# A Nanobody on Poly(3-hydroxybutyrate) Depolymerase, Replacement by Replacement

The target, poly(3-hydroxybutyrate) depolymerase, possibly one domain of it: MSNIDIHAYHKLSHEEALNAADELSVDLADKFGINYGWEDEVIHFERPGVNGQIEVKDSELRIKANLGFMLMMLKQPIEQEIVRYLREHFGCEFEQV

The starting nanobody, numbered straight through from its first residue: QVQLQESGGGLVQAGGSLRLSCAASGSSFSILSVDWDRQAPGKQRELVATIFMDGITVYADSVKGRFTISRDNAKNTVYLQMNSLKPEDTAVYYCNAFVKLRYHGRERYWGQGTQVTVSS

Computed backbone of the complex, before any changes:
């Protein structure tokens, strides 16, 4: 069960969408201590207490993550940062707040 | 490369206090976040406290209000102040640090642990 499941809709080219996912991952690494790596067109990210992925699709980035009990209080800050970063830097739109 | 060294463990009576230190050394790095974990004999390792670059702290419910994590950036050292210690806090305490290396990206490093024993 994913604690975080965000659909970020975009009008980016495929190359730009891959870059957006990478830039978001760098921001999350810096702010929340989350390491990441690419496997094909999917980013897998993790740290003790968090694991997740970013799928790069034709018209959306889908960010899914599981948070351990201790880090559940970071759910909202992480979600807010994902939305803020993608909206401000890449013009992404979201289906719910 | 970065090396982490824990210190400050020992034997203490219930109700007492200890301060653990996690000192990071190496060249051309900055600390992004530090975790303290612990592992009691026969139990799984559990996350105790985390401090992020921006100073946000997170604590396990079992230690909230008793333990305080803090950092001294000038010394590249993170502390775990443990107050009102209980026998249940007996464990080996480990730090790990997620760091940004100047030329090598981001890596996580682990210390070797320090024993904390709380007697009744």
């Amino acid at each position: 069960m994913s604690n975080i499941d965000i659909h970020a809709y975009h009008k980016l080219s495929h190359e730009e969408a891959l870059n957006a996912a990478d830039e978001l991952s760098v921001d999350l690494a810096d702010k929340f201590g989350i390491n990441y790596g690419w496997e094909d067109e999917v980013i897998h990210f993790e740290r003790p207490g968090v694991n997740g992925q970013i799928e790069v699709k034709d018209s959306e980035l889908r960010i899914k993550a599981n948070l351990g009990f201790m880090l559940m209080m970071l759910k909202q800050p992480i979600e807010q940062e994902i939305v803020r970063y993608l909206r401000e830097h890449f013009g992404c739109e979201f289906e719910q707040v | 490369q970065v090396q982490l060294q824990e210190s400050g463990g020992g034997l203490v009576q219930a109700g007492g206090s200890l301060r653990l230190s996690c000192a990071a050394s190496g060249s051309s790095f900055s600390i992004l976040s530090v975790d303290w974990d612990r592992q009691a004999p026969g139990k799984q390792r559990e996350l105790v406290a985390t401090i992020f670059m921006d100073g946000i702290t997170v604590y396990a419910d079992s230690v909230k209000g008793r333990f305080t994590i803090s950092r001294d950036n000038a010394k590249n050292t993170v502390y775990l102040q443990m107050n009102s210690l209980k026998p249940e806090d007996t464990a080996v305490y480990y730090c790990n640090a997620f760091v940004k290396l100047r030329y090598h990206g981001r890596e996580r490093y682990w210390g070797q642990g320090t024993q904390v024993t709380v007697s009744s």

Nobody has made or tested any binder described here; the structures and the effects on binding are all computed predictions.

## CDR2, CDR1 and the base of CDR3

The first variant is F52M/R108H, one replacement in CDR2 and one in CDR3. It is predicted to weaken binding by a wide margin, so the parent stays as it is. In the parent, F52 lies against the target's F32 and L74, while R108 hydrogen-bonds to the backbone of G33 and rests on P48, despite sitting near the like-charged R47. The model finds no dependable placement for the variant, so its new contacts can't be read. Losing the aromatic ring at 52 may hurt, but the pair can't be separated.

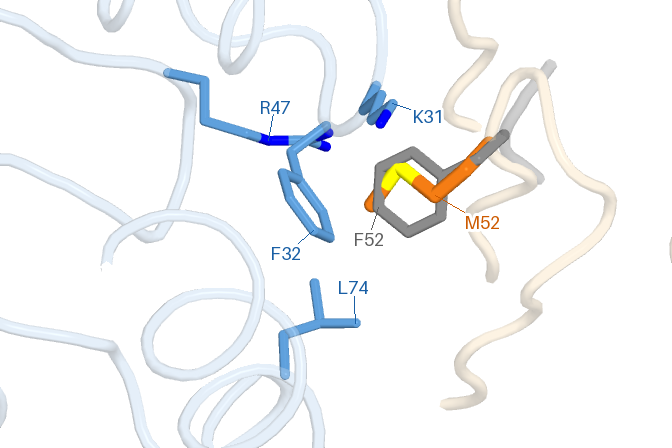
F52M in close-up: old side chain gray, new one orange, and the target's K31, F32, R47 and L74 blue. Dashes in these pictures mark polar contacts in a single prediction; the description keeps to bonds found in a majority of the models.

Next comes L32Y/T50S, in CDR1 and CDR2. This variant is far inferior by the score, and the parent is kept. L32 packs against the target's D30, and T50 only grazes R47 and M70. Again the predicted pose is too uncertain to show what replaces these contacts. Tyrosine is bulkier than leucine and may fit poorly beside D30, though T50S shares the result.

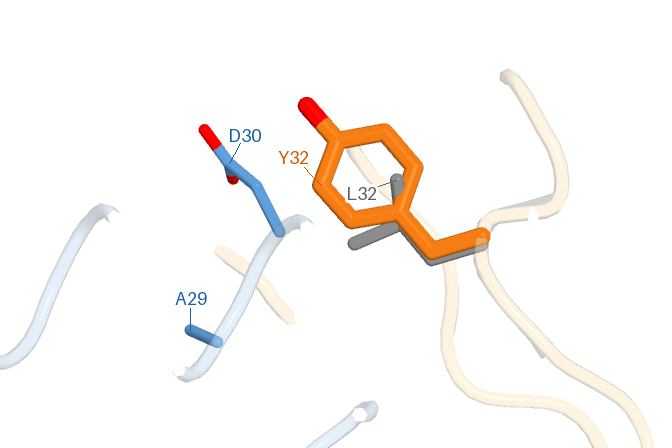
L32Y in close-up, with the target's A29 and D30.

S33R/R108G changes CDR1 and CDR3 together. Predicted affinity decreases sharply, and neither replacement is carried forward. S33 sits lightly beside the target's G33 and R47; R108 has the backbone hydrogen bond and the P48 contact already described. Glycine has no side chain to supply either, and an arginine at 33 would bring positive charge towards R47. Either could contribute, but without a trustworthy pose the blame can't be divided.

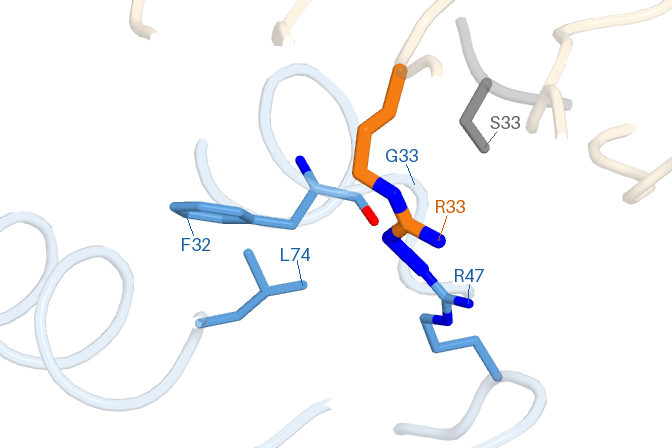
S33R in close-up, with the target's F32, G33, R47 and L74.

## The middle of CDR3

F98P is a single replacement, and it is predicted to destabilize the complex severely. The parent keeps F98, which packs across the target's A29, G33, I34 and N35, where the end of a helix runs through a loop into a strand. Proline has no aromatic ring to cover that surface, which probably explains much of the loss. The model offers no reliable view of the altered interface.

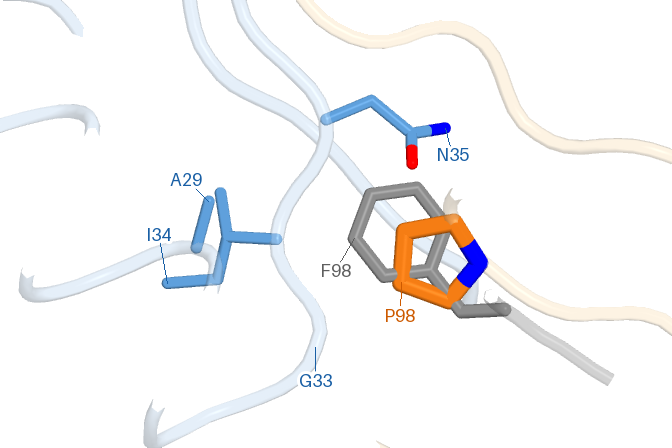
F98P in close-up, with the target's A29, G33, I34 and N35.

R106F, also alone, swaps a charged CDR3 side chain for an aromatic one. By the score it is far inferior to the parent, which keeps its arginine. R106 forms a salt bridge with the target's D30. Phenylalanine can't replace that charge pairing, a likely cost in this parent, though the variant's own pose is too doubtful to reveal what the ring touches.

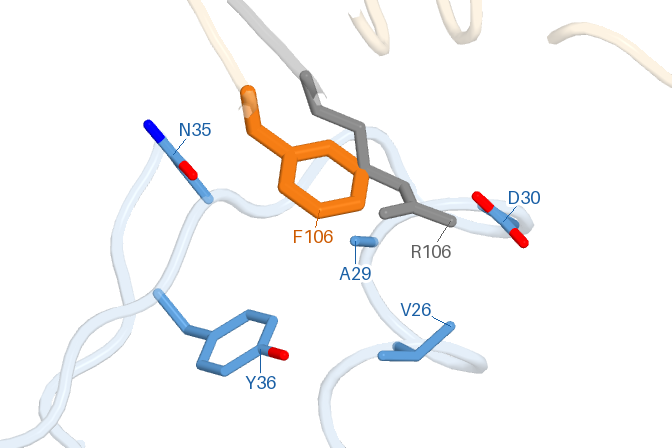
R106F laid onto the earlier design's pose, with the target's V26, A29, D30, N35 and Y36.

## Around D30 and R47

M53K/R102S pairs a CDR2 replacement with one in CDR3. It is predicted to strengthen binding, and both replacements enter the parent. The contacts explain little of this: residue 53 stays only lightly near the target's D30, residue 102 has no steady contact before or after, and V58 even loses its contact with L74. A lysine near an aspartate is favorable in charge, which may help, but the two replacements are never tested apart.

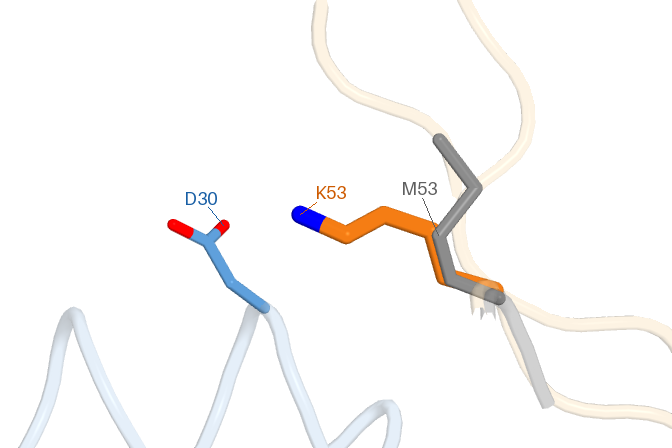
M53K in close-up, with the target's D30.

On this new parent, F52Y/R108Y is tried. Predicted affinity drops heavily, and the parent holds. Tyrosine keeps a ring at 52 but adds a polar hydroxyl where F52 meets the target's F32 and L74. At 108 it removes the arginine that bonds to G33's backbone and packs on P48. Either change could be costly; the computed pose is too unsure to say which matters more.

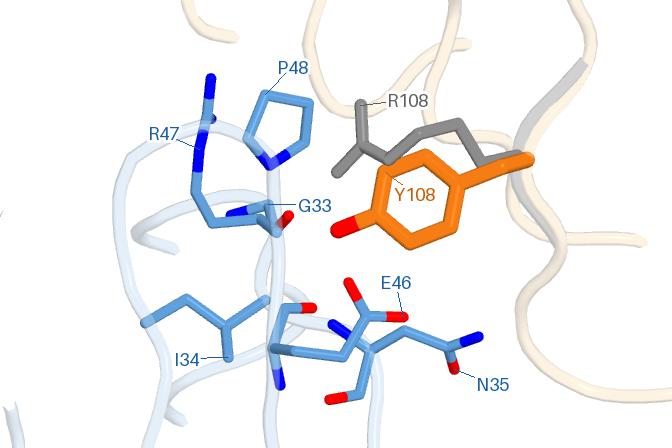
R108Y laid onto the earlier design's pose, with the target's G33, I34, N35, E46, R47 and P48.

L32N stands alone in CDR1. It is predicted to weaken binding, plainly rather than drastically, and L32 remains. Here the pose is readable: leucine's packing on the target's D30 gives way to a hydrogen bond with D30's backbone. Elsewhere, W110 loses its contact with P48. The new polar contact apparently doesn't repay the lost hydrophobic one.

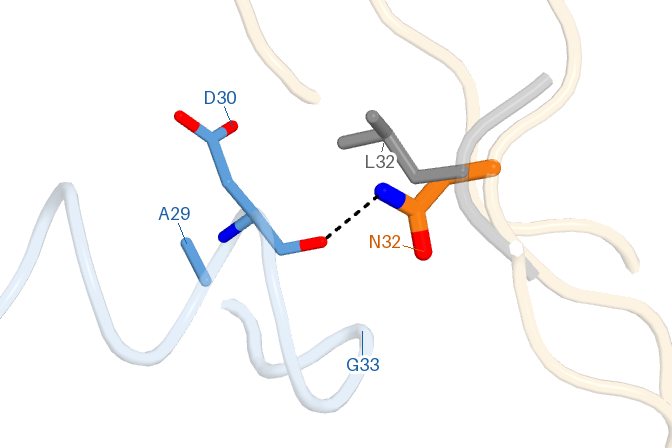
L32N in close-up, with the target's A29, D30 and G33.

L32V/S33H alters two neighbors in CDR1. The variant is predicted to destabilize the complex badly, and the parent is unchanged. Valine stays hydrophobic but is shorter than leucine, so it may reach D30 less well. Histidine is much larger than the serine that sits lightly by G33 and R47. No convincing pose emerges to separate the two effects.

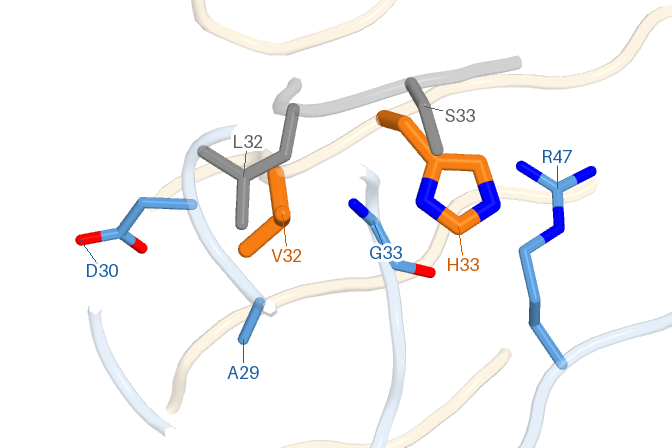
S33H and L32V in close-up, with the target's A29, D30, G33 and R47.

D35G takes us to the other charged contact of CDR1. Alone, it costs a great deal of predicted affinity, and D35 stays in the parent. The aspartate forms a salt bridge with the target's R47; glycine has no side chain with which to form one. That missing charge pair is the likeliest reason, even though the variant's pose can't be trusted in detail.

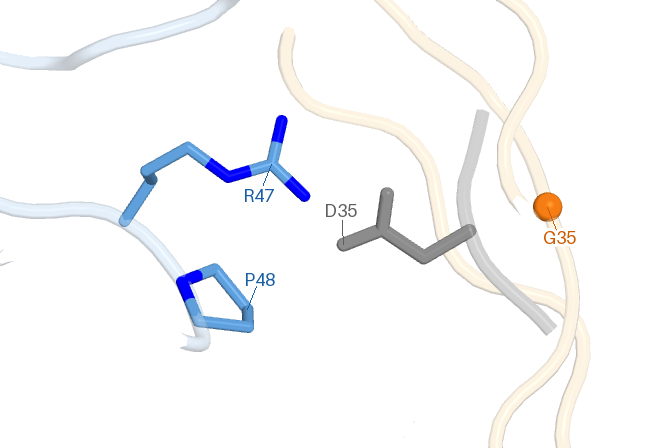
D35G laid onto the earlier design's pose, with the target's R47 and P48.

## CDR3 along the helix

R106F returns, now on the parent carrying K53 and S102. This time it is superior by the score, and F106 joins the parent. The salt bridge from R106 to the target's D30 is gone, but the phenylalanine packs on V26, A29 and Y36, and K100 now forms a salt bridge with D30. Y103 also gains a hydrogen bond to E23 and packs against it. A plausible reading is that K100 covers the charge the arginine gave up, freeing position 106 for hydrophobic contact. Why the earlier background fails remains unproven.

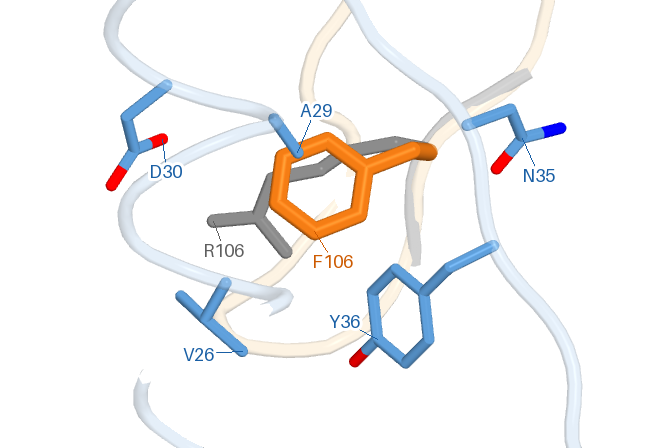
R106F in close-up, with the target's V26, A29, D30, N35 and Y36.

F52V/F106A trims two aromatic side chains at once. Predicted binding weakens greatly, and both phenylalanines stay. F52 covers the target's F32 and L74; F106 covers V26, A29 and Y36. Valine and alanine are smaller and have no ring, so both patches probably lose coverage, though no firm pose shows how much each matters.

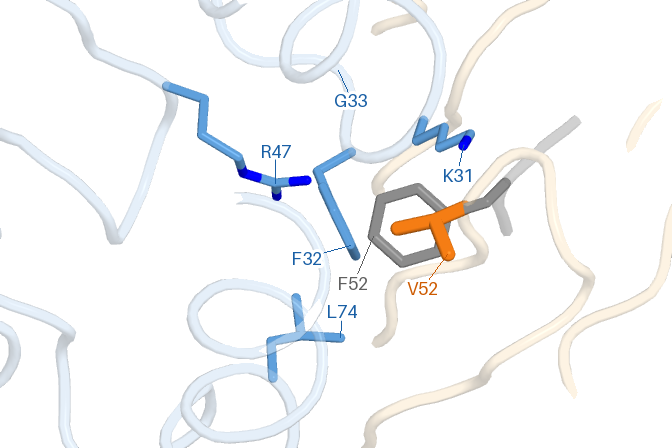
F52V in close-up, with the target's K31, F32, G33, R47 and L74.

Y59V/R108H combines a CDR2 edge position with the base of CDR3. It is predicted to weaken binding, though not drastically, and the parent is retained. Residue 59 only brushes the target's M70 before and after. H108, however, loses both the hydrogen bond to G33's backbone and the packing on P48, and comes only lightly near N35. F52 gains contact with R47, while L47 loses L71 and W110 loses P48. The lost arginine contacts are the clearest suspect, even though its like-charge proximity to R47 also disappears.

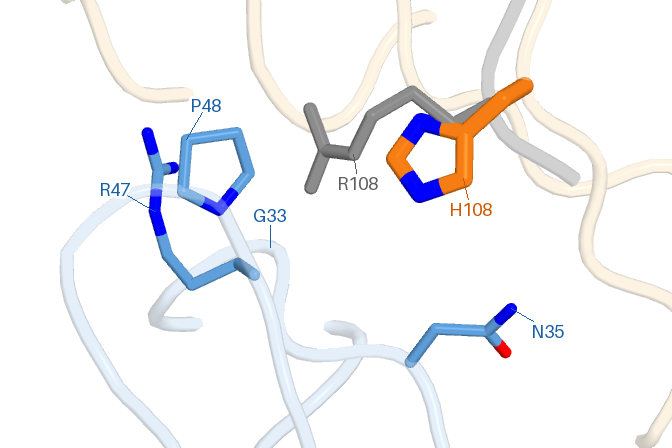
R108H in close-up, with the target's G33, N35, R47 and P48.

Y103N tests one CDR3 position by itself. The variant is inferior by the score, and Y103 is kept. The tyrosine hydrogen-bonds to the target's E23 and packs on E23 and V26; the asparagine makes no steady contact. K53 picks up a salt bridge with D30, but K100 loses its own, and H104 loses a hydrogen bond to D22. The smaller, ringless side chain probably can't span the same surface.

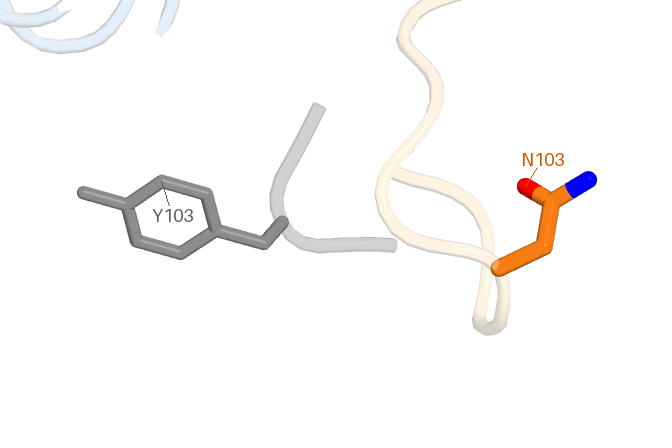
Y103N, with the old binder laid onto the new pose; no target residue is close enough to be drawn.

F98T/F106L replaces both CDR3 phenylalanines. It is predicted to destabilize the complex strongly, and neither change is accepted. F98 packs on the target's A29, G33, I34 and N35, and F106 on V26, A29 and Y36. Leucine is still hydrophobic, but both rings are gone, which may leave this surface poorly covered. The uncertain pose leaves their shares unresolved.

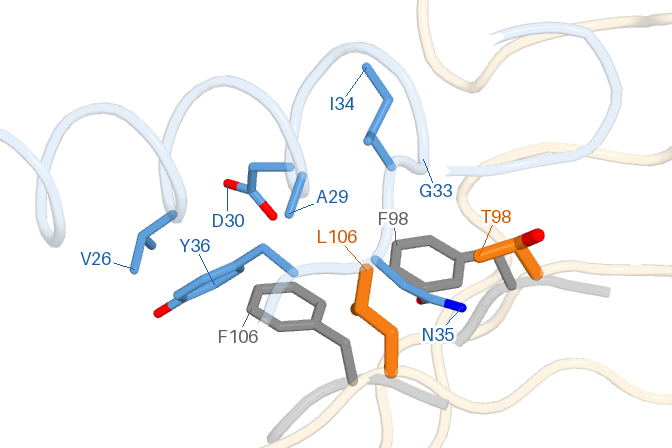
F106L and F98T in close-up, with the target's V26, A29, D30, G33, I34, N35 and Y36.

Y59D/F98K introduces two charged side chains. Predicted affinity falls steeply, and the parent stands. Y59 has only slight contact with the target's M70, whereas F98 packs broadly. A lysine there puts charge where an aromatic ring had been, a probable penalty, but Y59D comes along with it and the pose is unreliable.

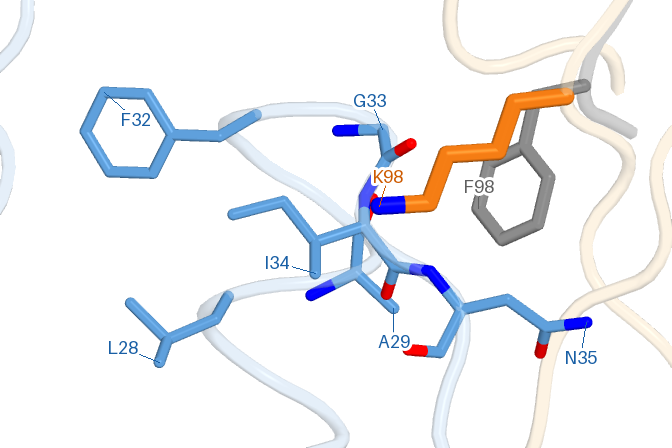
F98K laid onto the earlier design's pose, with the target's L28, A29, F32, G33, I34 and N35.

S33T/H104R joins a small CDR1 replacement to a charged one in CDR3. It is predicted to strengthen binding, and both are carried into the parent. T33 now packs on the target's G33, where serine made only light contact. At 104, a hydrogen bond to D22 becomes salt bridges with D22 and E23. Arginine's positive charge suits that acidic pair, a likely contribution, though the two replacements aren't separated.

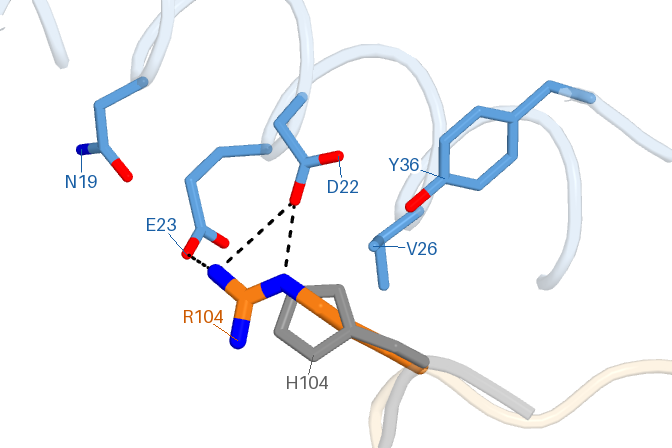
H104R in close-up, with the target's N19, D22, E23, V26 and Y36.

## The final design

That last parent is the overall best, predicted to bind far better than the start. It carries S33T, M53K, R102S, H104R and R106F: QVQLQESGGGLVQAGGSLRLSCAASGSSFSILTVDWDRQAPGKQRELVATIFKDGITVYADSVKGRFTISRDNAKNTVYLQMNSLKPEDTAVYYCNAFVKLSYRGFERYWGQGTQVTVSS

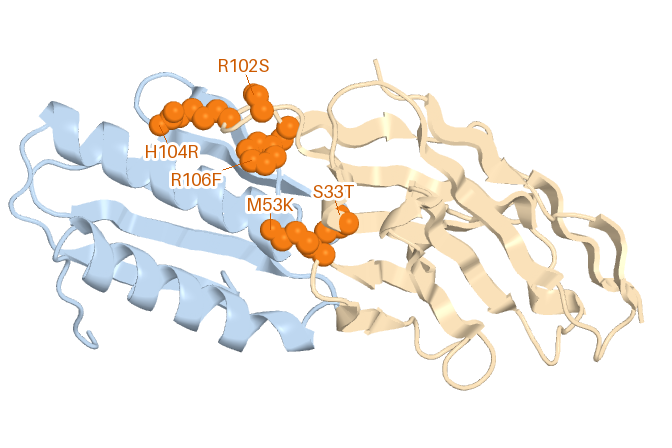
The whole final complex, target pale blue and binder pale orange, with the side chains that differ from the start as orange spheres.

## What this target wants from a binder

The predictions favor an aromatic side chain at 98, against A29 through N35; proline fails there alone, and threonine and lysine fail in company. Phenylalanine also looks best at 52, facing F32 and L74, though every alternative came with a second replacement. At 106, phenylalanine suits V26, A29 and Y36 once K53 and S102 are present, with K100 pairing with D30.

Charge should match the target's own. An acid at 35 answers R47, and losing it is costly. Basic side chains suit the acidic helix: K100 at D30 and R104 at D22 and E23, the latter with its benefit still shared with S33T. Y103 supports that edge, and asparagine is a poor substitute.

Position 32 favors leucine over asparagine. Position 33 appears to prefer something small, with arginine and histidine best avoided, though no replacement there was tested alone. Arginine at 108 seems worth keeping for G33's backbone and P48, with the same caveat. L47 and V58 pack around M70 and L71, but neither was varied, so their importance is only inferred from contact.